Designing a minibinder against pyocin activator protein PrtN

The target is pyocin activator protein PrtN from Burkholderiaceae: MNTVFLLMAQFGARAVIPIEEVQKAYFSHLEVDKLLAKVSRGDIPLPVVSAERSRKSARGVHLQDLAEYIDAQRAAAVRERNQFCGLK

The starting binder has 66 residues: GEEEIEEDLELLRLYISLFVEMVDYVASLAKEGPNSEEVRVGLRIIREMRRNIADKVDAIAEEAAQ

The predicted pose of the binder on its target:
């Protein structure tokens, strides 16, 4: 829940965050098209959904799914540090 | 159509679930410091979530009246 709280403080209290906002905040080293390609291949385990039913191809990320992705990346970094440092 | 309303209700259900979890989280923060900055931010978020839920309910109700 702490990550969901922080994301809502950052993006507003939205259930779905537009992909452009996610890209700018967390994937600034990738163009949106590159990000979507990596998601489609499964390289980035971040589900992308249609944000609206409009005719434009608006895409977004469920805030809870983004929170889970961030938590998973943090957990992976902690495991790598513990392996390197030999922490118990 | 009916498929659109069902999808809208599913999204609404997701948002209400997040709202309940946020209320529980802010309540836990309040136990540690009821006047903390985190509680104030959390209450602001809860108010925003309330508004977004209400807007979604109104939109669904309008569509269902078609």

Every structure and outcome here is a computer prediction, and none has been confirmed by experiment.

1. The first mutant changes the binder by E7N, L14E and E21D. Beforehand, E7 has no steady target contact, L14 grazes target Q64 and E21 rests against target M1. Do these mutations strengthen or weaken the complex? Prediction: They strengthen it greatly, and this mutant becomes the current lead. The shorter D21 still meets target M1, while N7 and E14 have no steady partners. Binder L29 gains target F5, and binder E4 loses target R53. These shifts do not readily explain so large a gain.

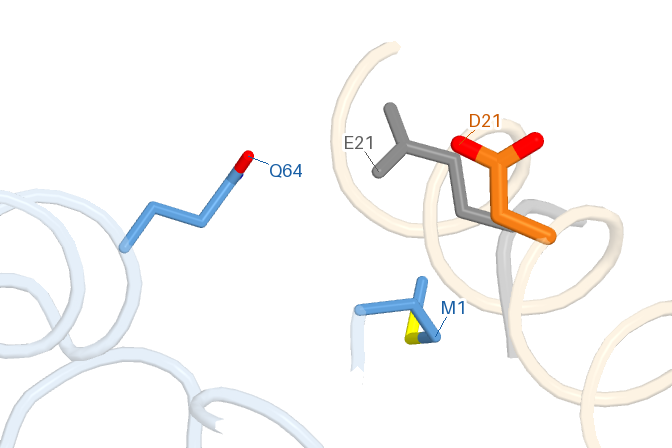
E21D near target M1 and Q64, with the old side chain gray, the new one orange and target residues blue. Throughout, dashed lines are the polar contacts of just the one model drawn; the text goes by what most predictions agree on, which may be fewer bonds.

2. Next come E2N, G33D, M49L and A59K. Of the old residues, only M49 steadily touches the target, at M8. Would swapping the current lead for this mutant improve our hit? Prediction: Yes, an improvement, and all four mutations carry forward. L49 packs against target M8 and A13. Binder E14 now meets target A15 and hydrogen-bonds to target H62, although binder Y15 loses its bond to the target A13 backbone, and binder L18 and M22 leave target V4. Leucine may fit this nonpolar patch better, but its contribution is not isolated.

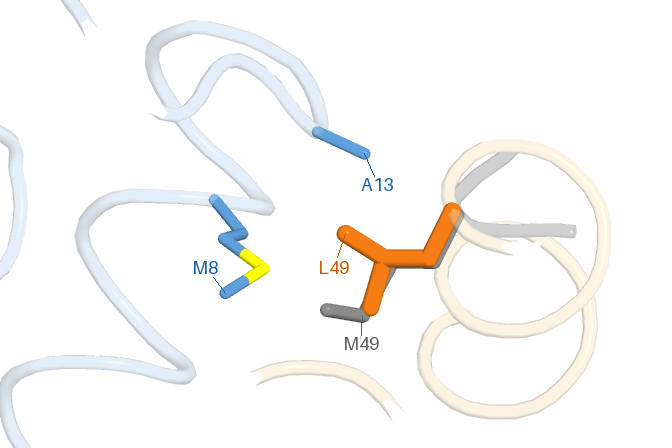
M49L beside target M8 and A13.

3. Consider E4F, Y25G and E48D. Binder E4 has no steady partner, Y25 lies against target M1 and F5 and hydrogen-bonds to target N2, and E48 hydrogen-bonds to the target A13 backbone. Should this combination be avoided? Prediction: Yes, modelled binding drops sharply, and no reliable complex emerges. Glycine removes the ring and can loosen a helix, while aspartate may be too short to reach the target backbone.

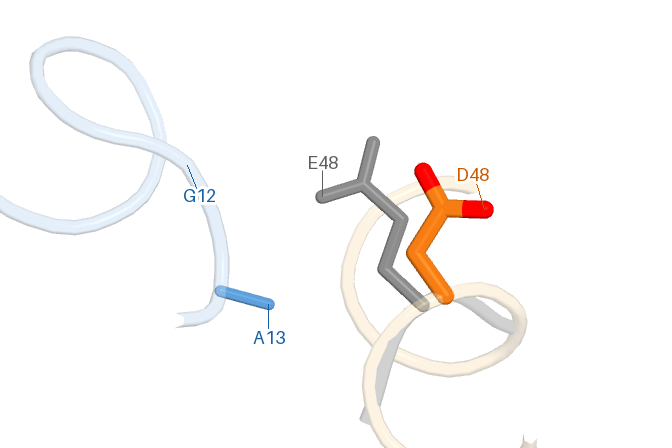
E48D overlaid on the earlier design's pose, near target G12 and A13.

4. Y25W, E48D and L49N alter the tyrosine on target M1, N2 and F5, the glutamate on target A13, and the leucine on target M8 and A13. Claim: this mutant and the current lead bind about equally. True or false? Prediction: False; it is expected to bind far worse, and its placement is uncertain. A bulkier ring, a shorter acid or a polar group against nonpolar neighbors could each be responsible.

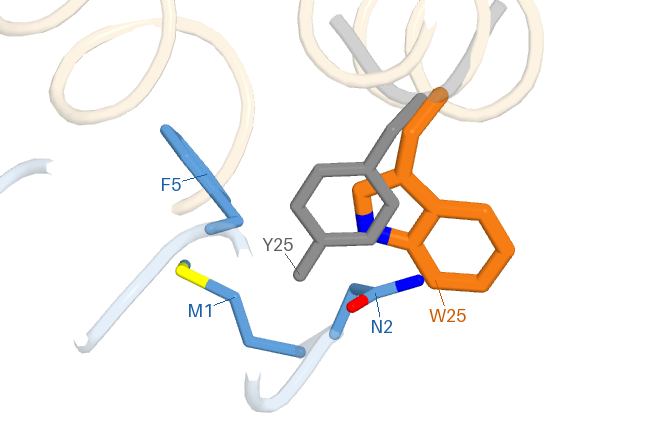
Y25W beside target M1, N2 and F5.

5. Take E4Q, V41L, G42N and E48S. Binder E4 lacks a steady contact, V41 sits against target F5, G42 brushes that same ring, and E48 bonds to target A13. Does this set strengthen or weaken the complex? Prediction: It weakens it severely, leaving no dependable binding mode. Larger residues may crowd target F5, and serine may fall short of target A13.

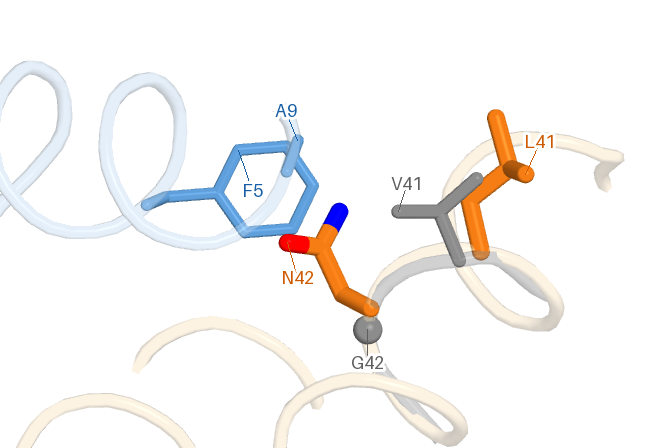
V41L and G42N overlaid on the earlier design's pose, near target F5 and A9.

6. N7Y alone replaces a first-helix residue with no steady target contact. Would adopting it improve our hit? Prediction: No, it is a lateral change, and the current lead stays. Y7 only skims target S50 and A51, probably burying too little surface to matter.

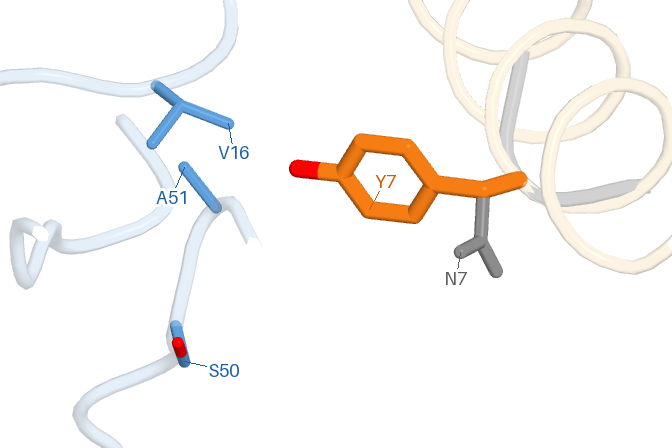
N7Y near target V16, S50 and A51.

7. E4G, L11W, Y25P and L29E all fall in the first helix. E4 and L29 lack steady contacts, L11 lightly touches target A15, V16 and H62, and Y25 engages target M1, N2 and F5. Should this set be avoided? Prediction: Yes, computed binding falls steeply, with no trustworthy docking. Proline is a plausible cause, since it removes the ring and interrupts helical hydrogen bonding, but the other mutations may contribute.

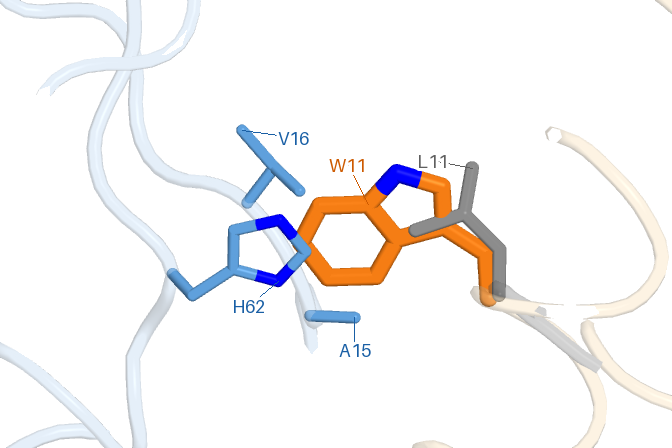
L11W overlaid on the earlier design's pose, near target A15, V16 and H62.

8. Now try E14R, Y15F, L18F and D21Q. Binder E14 hydrogen-bonds to target H62, and Y15 to the target A15 backbone. L18 contacts target M8, A15 and Q64, and D21 contacts target M1. Claim: binding stays about equal. True or false? Prediction: False; predicted binding is worse. R14 and F15 of the binder retain packing but lose both hydrogen bonds, which may explain the decline. F18 meets target V4, M8 and L63, while Q21 grazes target V4.

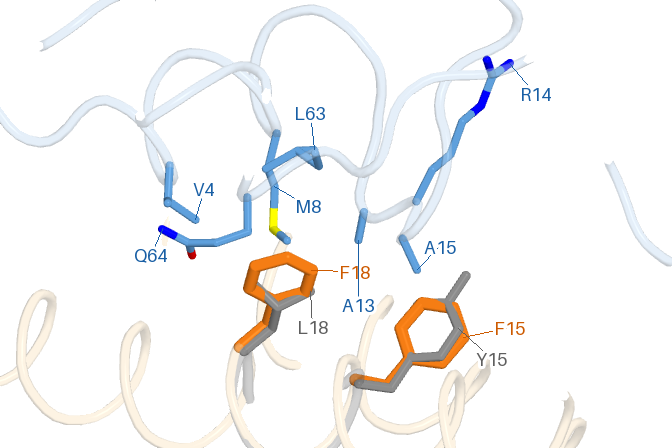
L18F and Y15F among target V4, M8, R14, A15, L63 and Q64.

9. E38K, V41R, E48D and L49A change the second helix, where E38 and V41 touch target F5, E48 bonds to target A13, and L49 meets target M8 and A13. Do they strengthen or weaken the complex? Prediction: They weaken it greatly, and the binder finds no convincing position. Arginine puts a charge in a nonpolar contact and alanine offers less packing surface, both plausible costs.

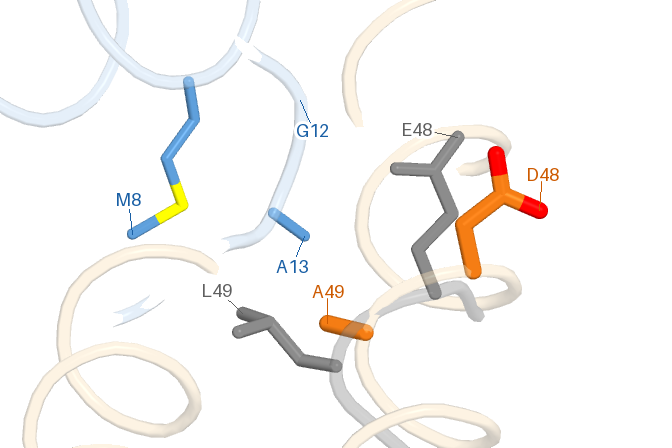
L49A and E48D overlaid on the earlier design's pose, near target M8, G12 and A13.

10. Y25F, E48K and L49I replace the residues hydrogen-bonded to target N2 and A13, plus the leucine on target M8 and A13. Would this swap improve our hit? Prediction: No, a setback. F25 keeps target M1 and F5, and K48 still touches target A13, but both hydrogen bonds disappear. I49 retains only target M8. A new salt bridge from binder E3 to target R53 apparently cannot offset these losses.

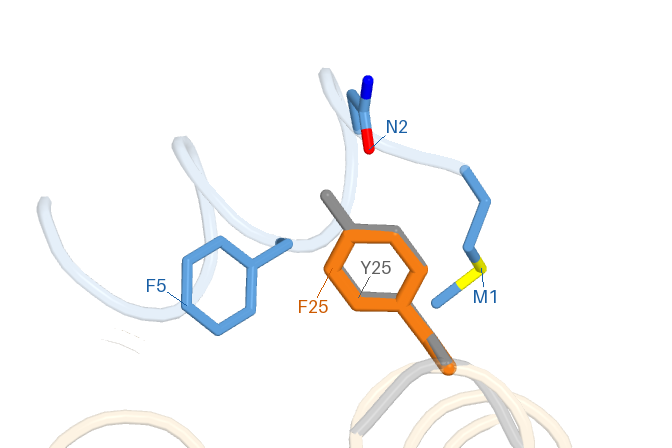
Y25F beside target M1, N2 and F5.

11. Consider E14M, L18G, Y25K and I45W. Binder E14 meets target A15 and H62, L18 meets target M8, A15 and Q64, Y25 covers target M1 and F5, and I45 nestles among target F5, M8 and A9. Should this combination be avoided? Prediction: Yes, expected binding drops heavily, and the complex is uncertain. Glycine and lysine may sacrifice nonpolar packing, while tryptophan may overfill the isoleucine's space.

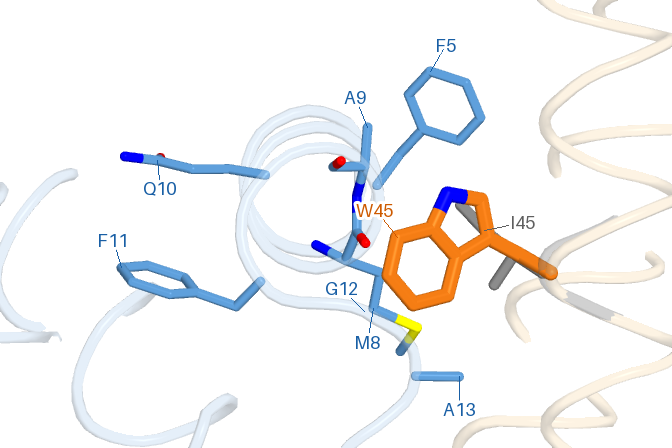
I45W overlaid on the earlier design's pose, with target residues including F5, M8 and A9.

12. E14T, Y15W and Y25S replace the binder's hydrogen-bond partners for target H62, A15 and N2, respectively. Claim: this mutant binds about as well as the current lead. True or false? Prediction: False; computed binding is far worse, with no reliable arrangement. Threonine and serine can form hydrogen bonds but may lack the reach, and tryptophan lacks tyrosine's hydroxyl.

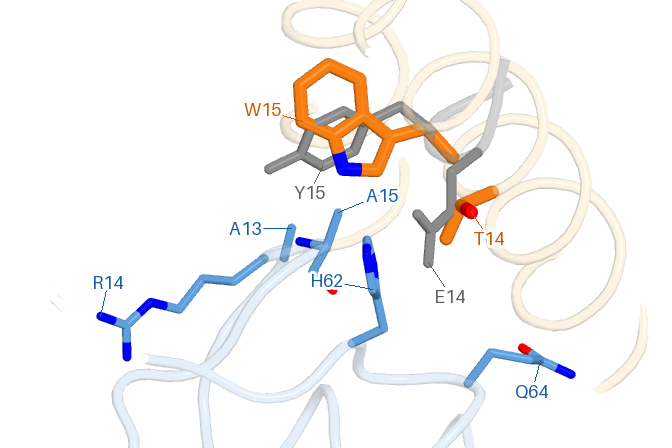
Y15W and E14T near target R14, A15 and H62.

13. Take E4K, E14N, I45W and E48L. Binder E4 has no steady partner, E14 bonds to target H62, I45 contacts target F5, M8 and A9, and E48 bonds to target A13. Does the set strengthen or weaken the complex? Prediction: It weakens it drastically, and the binder cannot be placed with confidence. Crowding at position 45 is again plausible, and leucine's side chain cannot hydrogen-bond at position 48.

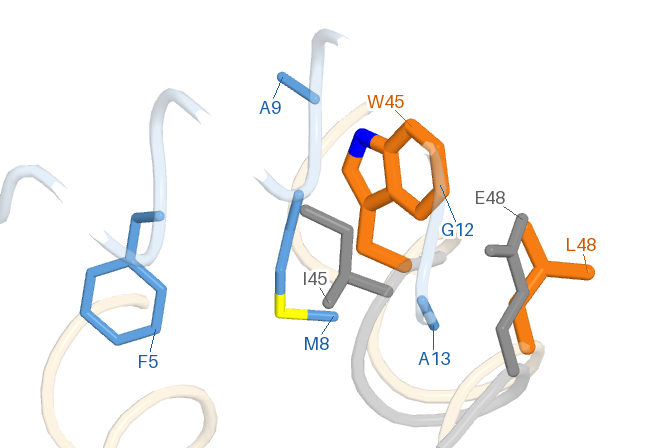
I45W and E48L beside target F5, M8, A9 and A13.

14. M22P, Y25E and E48R replace the methionine on target M1, F5 and M8, the tyrosine on target M1, N2 and F5, and the glutamate on target A13. Would this mutant improve our hit? Prediction: No, a large setback, with no credible docking. Proline may distort the first helix, and two nonpolar partners of target F5 are replaced at once.

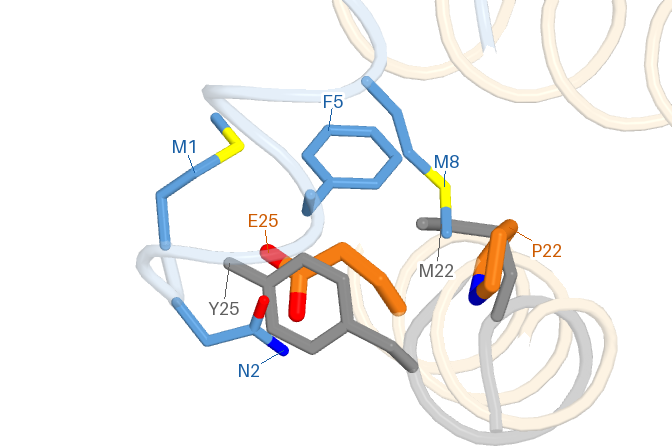
Y25E and M22P beside target M1, N2, F5 and M8.

15. Next are L11V, E14M, Y15H and N52D. Binder L11 brushes target A15, V16 and H62, while E14, Y15 and N52 hydrogen-bond to target H62, A15 and A13, respectively. Should these mutations be avoided? Prediction: Yes, together they sharply reduce modelled binding and leave the geometry unresolved. Several hydrogen bonds may be lost; aspartate, for example, lacks the amide donor that asparagine can offer a backbone.

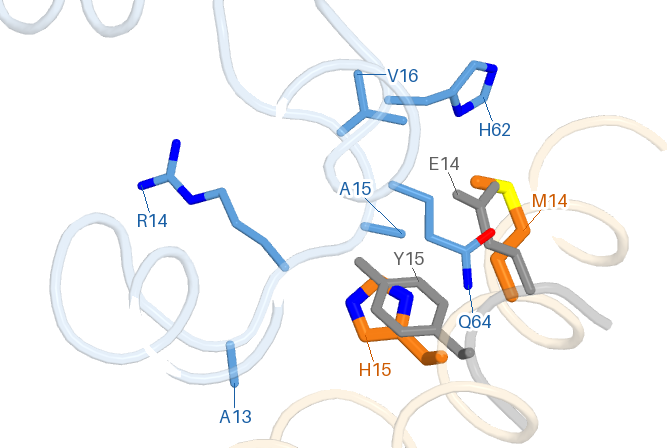
Y15H and E14M near target A13, R14, A15 and H62.

16. Y15F, D21E and Y25D alter the tyrosine on target R14 and A15, the aspartate on target M1, and the tyrosine on target M1, N2 and F5. Claim: binding stays about equal. True or false? Prediction: False; it is predicted to be far worse. F15 keeps its packing without its hydrogen bond, and E21 only skims target N2, V4 and Q64. D25 retains target N2 and F5 but loses target M1. Elsewhere, binder S17 bonds to target Q64 and binder L29 gains target F5, while binder I45 loses that ring and binder E14 loses target A15. Keeping the bond to target N2 seems insufficient when both tyrosines go.

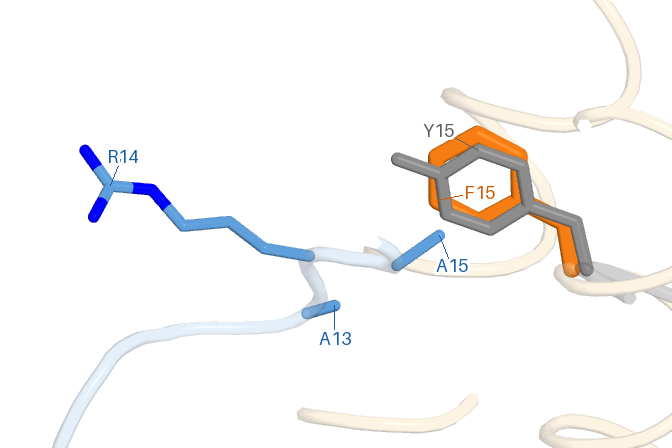
Y15F beside target A13, R14 and A15.

17. V41F alone enlarges a second-helix residue resting on target F5. Does it strengthen or weaken the complex? Prediction: It weakens it. F41 reaches target F5 and A9, but binder I45 loses both. The ring appears to displace a well-fitted neighbor.

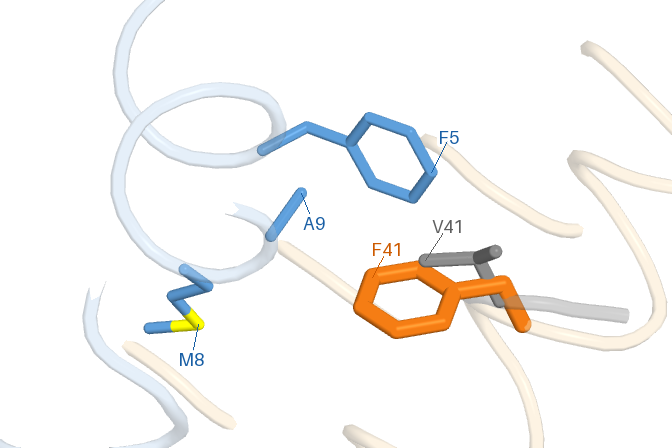
V41F beside target F5, M8 and A9.

18. D21Q alone replaces the first-helix aspartate lying against target M1. Would swapping the current lead for this mutant improve our hit? Prediction: Yes, an improvement, and it is kept. Q21 hydrogen-bonds to target Q64, binder M22 regains target V4, and binder L18 leaves target Q64. The longer, neutral amide probably suits this polar partner. Mutant 8 carried D21Q without forming that bond, suggesting that accompanying mutations can mask a useful one.

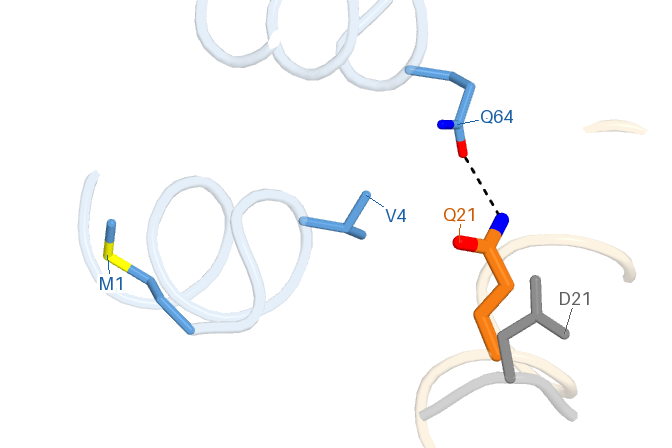
D21Q near target M1, V4 and Q64.

The best design combines mutants 1, 2 and 18 and is predicted to bind far better than the start: GNEEIENDLELLREYISLFVQMVDYVASLAKEDPNSEEVRVGLRIIRELRRNIADKVDKIAEEAAQ

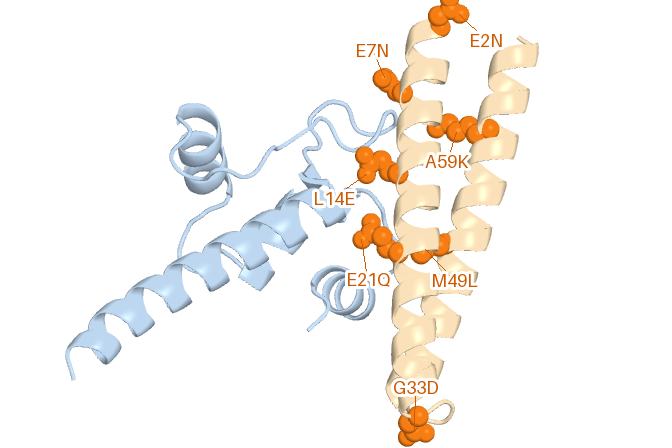
The final complex, with the target pale blue, the binder pale orange and side chains that differ from the start as orange spheres.

The predictions favor a nonpolar core of moderately sized side chains. In the confidently modelled final complex, binder M22 covers target V4, F5 and M8, and binder V41 meets target F5. Binder I45 fits among target F5, M8 and A9, while binder L49 lies on target M8 and A13. Binder Y25 adds a ring against target N2 and F5, and binder L18 rests on target A15.

Around that core, they favor polar groups with the reach to form hydrogen bonds: binder Y15 to the target A15 backbone, binder E48 and N52 to the target A13 backbone, and binder Q21 to target Q64. Binder E14 sits against target H62.

They disfavor bulky rings at binder positions 41 and 45, proline or glycine in place of the first helix's contact residues, small or polar residues at 49, and replacement of Y15, Y25 or E48. Among these preferences, only glutamine over aspartate at 21 and valine over phenylalanine at 41 rest on single mutations; the others are inferred from combined changes.